Editing a nanobody against an EVE domain protein

The target was an EVE domain-containing protein from a Planctomycetota bacterium, and the binder was a nanobody of 113 residues. Every structure and binding effect described here was computed, and none was measured.

Target sequence, possibly one domain of the full protein: MAEKNHWLFKQEPESFGWKHLVADGSTWWDGVENALACKHLQAIRPHDLIFLYHTGKEKAVVGEMRALSGPAVPPKALAGSKPTVEVAPIRLLPRPVSLAEIKADPLLAGWDLVRLPRLSVLPVSPEQWNRIWELANSNG

Starting nanobody: DVQLVESGGGLVQPGGSLRLSCAASESSFFDYVMAWYRQGPGEQRELVAVILLEDHTLYADSVKGRFTISRDNAKNMVYLLMSNLRPEDTAVYYCNRGKKDPWGQGTQVTVSS

This is the structural model for those sequences.
Amino acid sequence: MAEKNHWLFKQEPESFGWKHLVADGSTWWDGVENALACKHLQAIRPHDLIFLYHTGKEKAVVGEMRALSGPAVPPKALAGSKPTVEVAPIRLLPRPVSLAEIKADPLLAGWDLVRLPRLSVLPVSPEQWNRIWELANSNG
Amino acid sequence: DVQLVESGGGLVQPGGSLRLSCAASESSFFDYVMAWYRQGPGEQRELVAVILLEDHTLYADSVKGRFTISRDNAKNMVYLLMSNLRPEDTAVYYCNRGKKDPWGQGTQVTVSS
């Protein structure tokens, strides 16, 4: 089977987070301006899996989303708007996996989440993806 | 625009059960988050249950353990199975895709002895 790519999106939860995503059912992930983050967005394909990471006080991976589209201009967007992806929620992790846990984990220390703290859209390797789920399924 | 039709409500005694149904004019329910809401007399509409992608579910605390949301992709239907009903569950029940579609007429559930 073709392997799905995996990603992580960062978002400040007071403005838009997991609860808002569930209430809206889906969202177009707009507002990304950083050049590397935009490059990552353009590589996303339909059905890719995405962790939602809450910034601010939470600083944790909280949930899983799926890309509903590849890069496209959202319907009703202004002419000239940048392509982005539409995402929808799959589930919450069994528990949040904190940035502190991630920094302390030898399998995750080299991940861009740790190395590039201001990058808001980033790839996740299969090994990193699986490790986050292992942590989320442990007693903390 | 998607047209949503709720059904299955009625009058039931406390402790009883009902199954609500939601039909959509589009055959793509499995591609979207679906939810049941309810609105009691003089109250705001409140979220009751959500079915996410891959059929993961979330519930309001007031109904957890008593209500079950599900869907049947072959029939393009979403359901709300309500058990151990209480008078405070009395409301008009609505389904929607995260408030993205026009609301249907809803289906009345009345729990009274």

Residues are numbered sequentially along each chain, without an antibody scheme. One part of the target site comprised the helical residues W18, V22, A23 and D24, followed by G25 and S26 in a loop. The other lay mainly on strands and included R66, E86 and the stretch from A88 to L92.

The starting nanobody met this surface mostly through CDR2. Its L52 lay against target W18, V22, P89 and I90, while its L53 touched R66, A88, P89 and I90 and shared a backbone hydrogen bond with P89. Binder V50 and L58 rested on target V22, E54 on I90, and H56 on I90 and R91. From CDR1, V33 covered target G25 and P89, and from CDR3, K100 hydrogen bonded to the backbone of target D24. Each step began from the best design so far, and all edits were in the nanobody.

The first step, G98A in CDR3, came out about level in the prediction and was not kept. Glycine had only grazed target A23, D24 and G25. Alanine settled against D24, so there seemed to be room for a methyl group but little to gain from it.

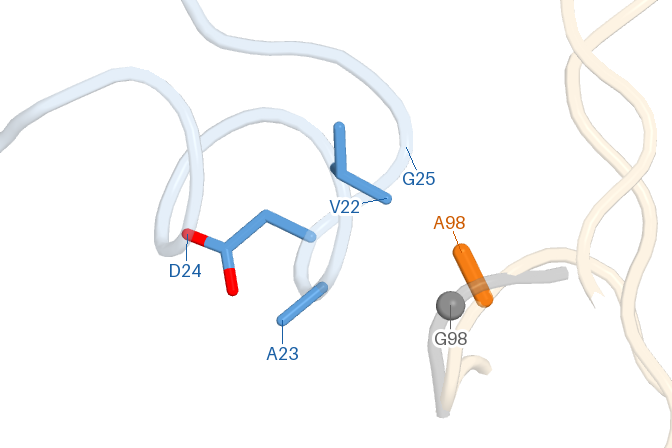
G98A is shown with the old side chain in gray, the new one in orange, and target V22, A23, D24 and G25 in blue. Here and below, any dashes link polar atoms that lie close in one sampled model; a bond that most other predictions lack is treated as absent in the text.

Next came L53I in CDR2, which fell far behind in the prediction and was dropped. Isoleucine retained target R66 but lost A88, P89, I90 and the backbone hydrogen bond, and neighboring binder L52 left target V22. Leucine and isoleucine are isomers, but isoleucine branches closer to the backbone, which may have kept the loop from seating against the strand.

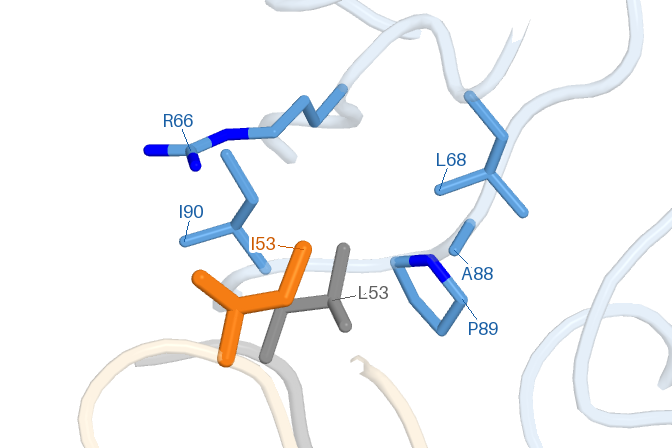
L53I is shown with target R66, L68, A88, P89 and I90.

One step combined L52Y and L58K in CDR2 with K100V in CDR3. It came out far behind in the prediction and was discarded. The leucines had both touched target V22, and the lysine had bonded to target D24. The variant could not be placed reliably on the target, so no single edit could be blamed.

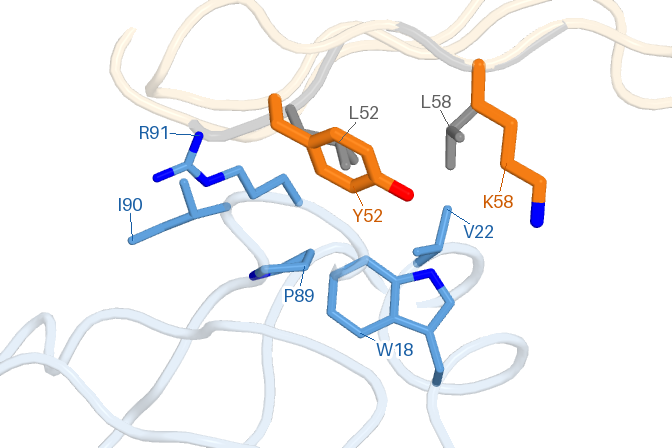
L52Y and L58K are laid onto the earlier design's pose, beside target W18, V22, P89, I90 and R91.

With M34I in CDR1, the nanobody came out ahead in the prediction and became the best design so far. Neither residue made lasting contact with the target, so the contacts did not explain the gain. This position usually faces a nanobody's core, where isoleucine might have supported the loop differently.

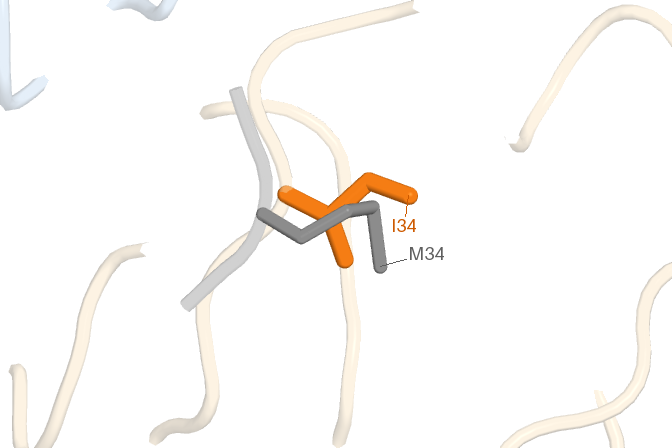
M34I is shown with no target residue near enough to draw.

L52Y, tried alone in CDR2, landed far behind in the prediction and was set aside. Leucine had nestled among target V22, P89 and I90, whereas the tyrosine variant had no dependable bound arrangement. A larger, rigid ring with a polar tip probably fitted this hydrophobic patch poorly.

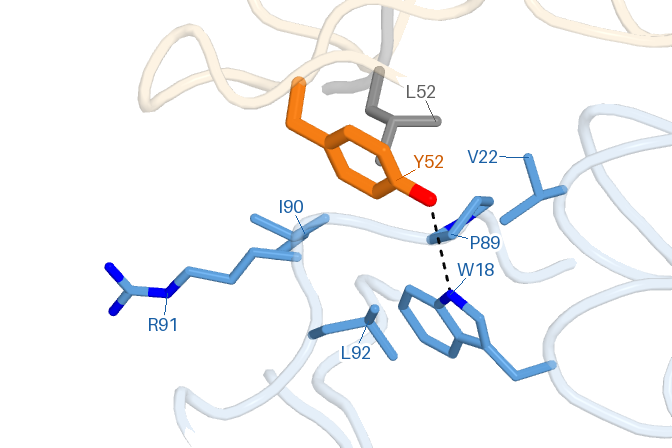
L52Y is shown with target W18, V22 and P89 through L92.

The CDR3 edit K99S left the prediction about even and was not adopted. Neither lysine nor serine held a steady contact with the target in this setting.

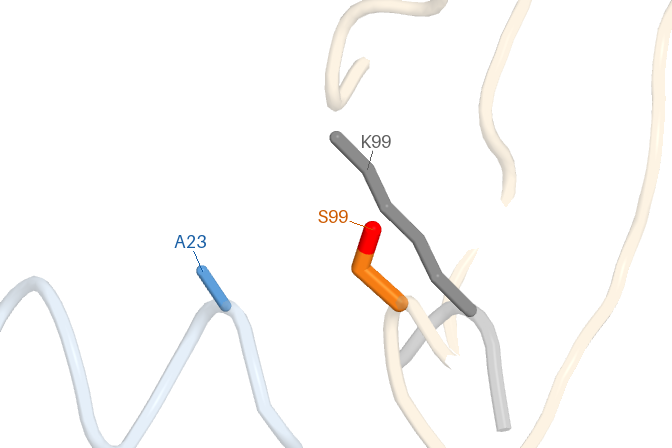
K99S is shown near target A23.

Then L52Y was joined by G98D and K100N in CDR3. The combination finished far behind in the prediction and was dropped. It replaced the leucine on the hydrophobic patch, the glycine beside target D24, and a lysine that had bonded to the backbones of target D24 and S26. No trustworthy placement emerged. Since L52Y alone had done the same, the result said little about the other edits.

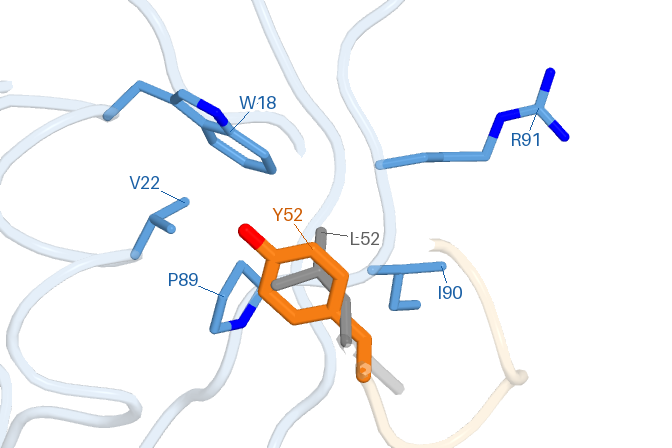
L52Y is overlaid on the earlier design's pose, with target W18, V22, P89, I90 and R91.

D101S in CDR3 came out roughly level in the prediction and was left behind. Neither residue engaged the target steadily, but the neighbors traded contacts. Binder K99 gained contact and a backbone hydrogen bond with target A23, while binder K100 lost its bonds to target D24 and S26. These changes may have offset each other.

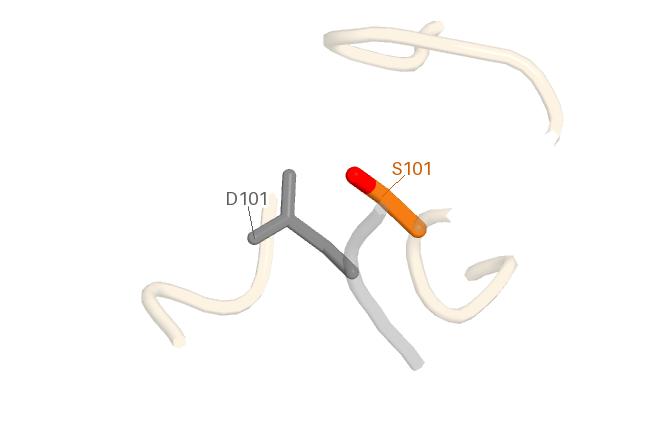
D101S is shown with no target residue within drawing range.

The next step brought together F30I in CDR1, L58E in CDR2 and K99S in CDR3. It moved ahead in the prediction, and all three edits were carried forward with M34I. Position 30 made no steady target contact before or after. Where L58 had leaned on target V22, glutamate lay against target W18 and hydrogen bonded to it, a natural pairing for a carboxylate and tryptophan's ring NH. Binder S99 now formed a backbone hydrogen bond with target A23 and a hydrogen bond with D24, and binder D31 gained a salt bridge to target R66. Any of these might have helped, although K99S alone had made no clear difference.

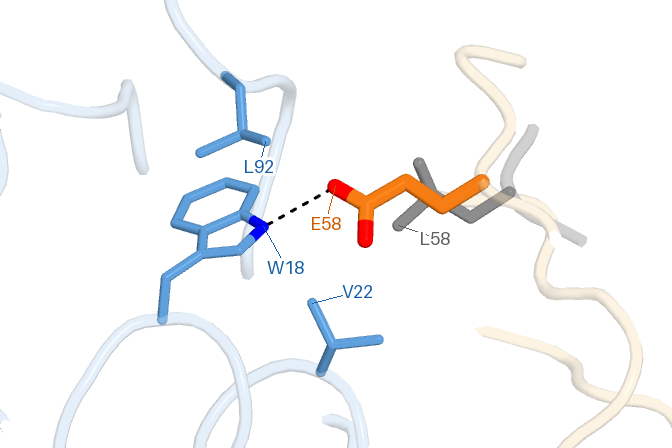
L58E is shown with target W18, V22 and L92.

V33Y in CDR1, together with H56K and E58I in CDR2, put the design far behind in the prediction, and none was kept. Valine had covered target G25 and P89, histidine had met I90 and R91, and glutamate had bonded to W18. The variant's position on the target was uncertain. Crowding by tyrosine, lysine's charge near target R91 and loss of the hydrogen bond were all possible causes.

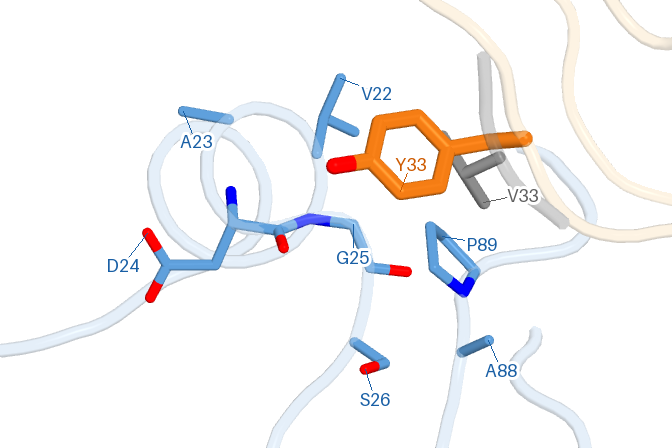
V33Y is laid onto the earlier design's pose, near target V22 through S26, A88 and P89.

G98F in CDR3 came out far behind in the prediction and was discarded. Where glycine had only brushed the surface, phenylalanine pressed on target D24, G25 and S26. Binder S99 lost its bonds to target A23 and D24, and binder K100 lost its bond to S26. The ring probably pushed the loop away from its polar partners.

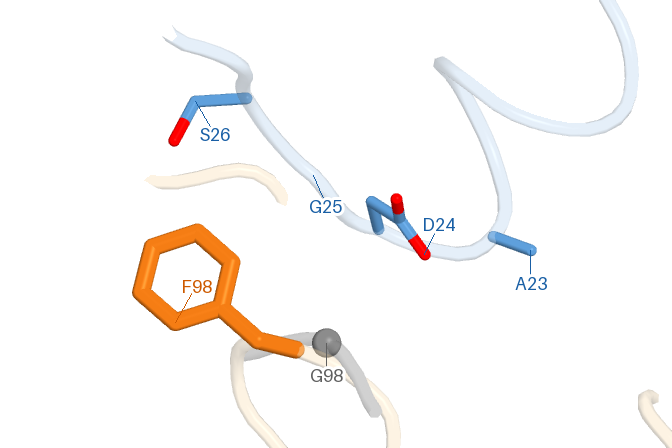
G98F is shown with target A23, D24, G25 and S26.

Shortening a CDR2 side chain with E54D gave a near tie in the prediction, so glutamate stayed. Aspartate preserved the contact with target I90 and added a salt bridge to R66. However, the hydrogen bonds from binder S99 to target D24 and from binder K100 to target S26 disappeared, perhaps cancelling any benefit.

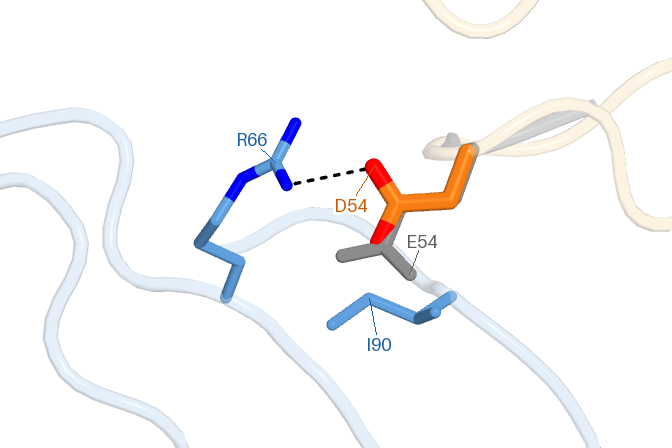
E54D is shown with target R66 and I90.

After S99R in CDR3, the prediction was essentially unchanged, and serine was retained. Serine had hydrogen bonded to target A23 and D24, while arginine rested against A23 and formed a salt bridge with D24. One polar arrangement apparently served about as well as the other.

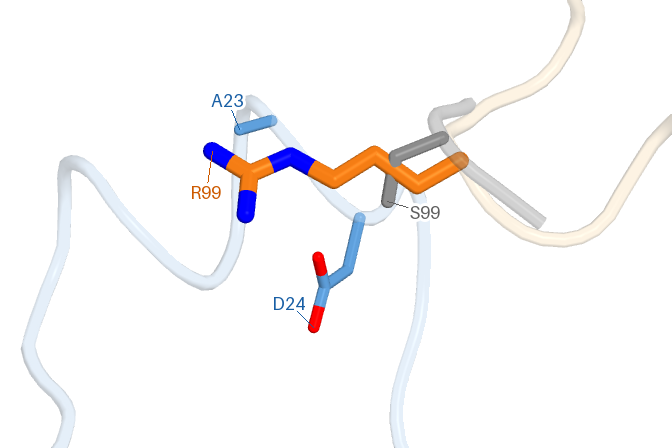
S99R is shown with target A23 and D24.

T57I in CDR2 came out ahead in the prediction and joined the best design so far. Neither residue touched the target consistently, and binder S99 and K100 actually lost hydrogen bonds to target A23, D24 and S26. The contacts therefore left the gain unexplained, though an effect on CDR2's own shape was possible.

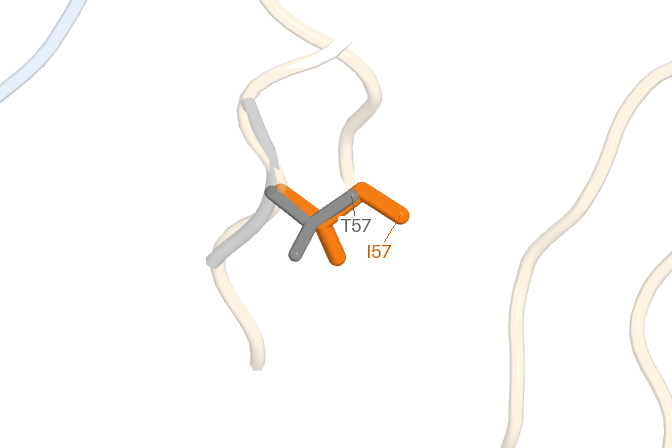
T57I is shown with no target residue close enough to include.

E54I in CDR2 ended far behind in the prediction and was not kept. Isoleucine touched target I90, as glutamate had, and also reached R91. Binder H56 lost its contact with I90, while binder S99 regained its backbone bond to target A23. Because aspartate had been tolerated here, the loss suggested that an acidic residue suited the neighborhood of target R66 and R91 better than a branched hydrophobic one.

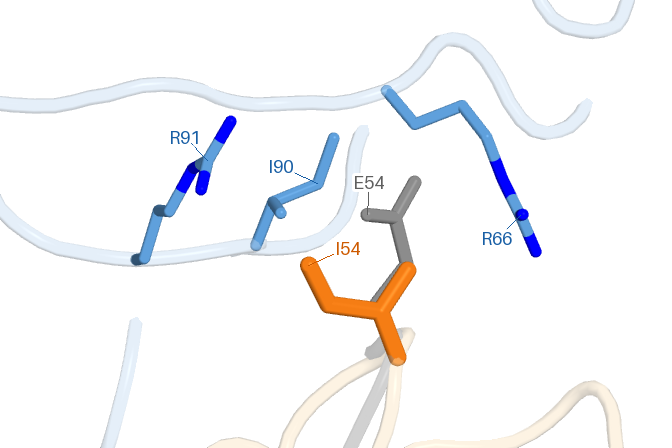
E54I is shown with target R66, I90 and R91.

The best design overall carried F30I, M34I, T57I, L58E and K99S. It came out far ahead of the starting nanobody in the prediction, with a confidently modelled interface.

Final nanobody: DVQLVESGGGLVQPGGSLRLSCAASESSFIDYVIAWYRQGPGEQRELVAVILLEDHIEYADSVKGRFTISRDNAKNMVYLLMSNLRPEDTAVYYCNRGSKDPWGQGTQVTVSS

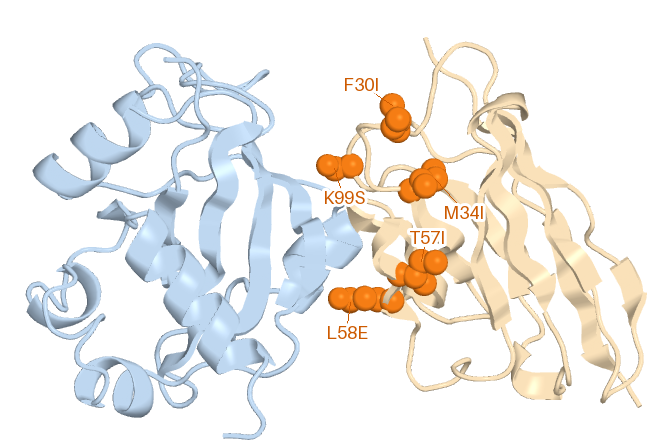
The final complex is shown with the target in pale blue, the binder in pale orange, and side chains that differ from the start as orange spheres.

What the predictions favored against this target was a closely fitted hydrophobic center. Binder L52 sat on target V22, P89 and I90, and binder L53 lay along the strand with its backbone bonded to P89, supported by binder V33 and V50. Polar contacts surrounded that center in the final model: binder D31 with target R66, framework Y37 with A23, E58 with W18, S99 with D24, and K100 with E86. The CDR3 bonds shifted between designs and seemed less dependable. Isoleucine was also favored at binder positions 34 and 57, without steady target contact, while I30, E58 and S99 came out ahead only as a group.

For another binder of this kind, the predictions favored keeping leucine at 52 and 53, an acidic side chain at 54, and glycine or alanine at 98, with more freedom at 99 and 101. They argued for avoiding tyrosine at 52, isoleucine at 53 or 54, and a bulky ring at 98.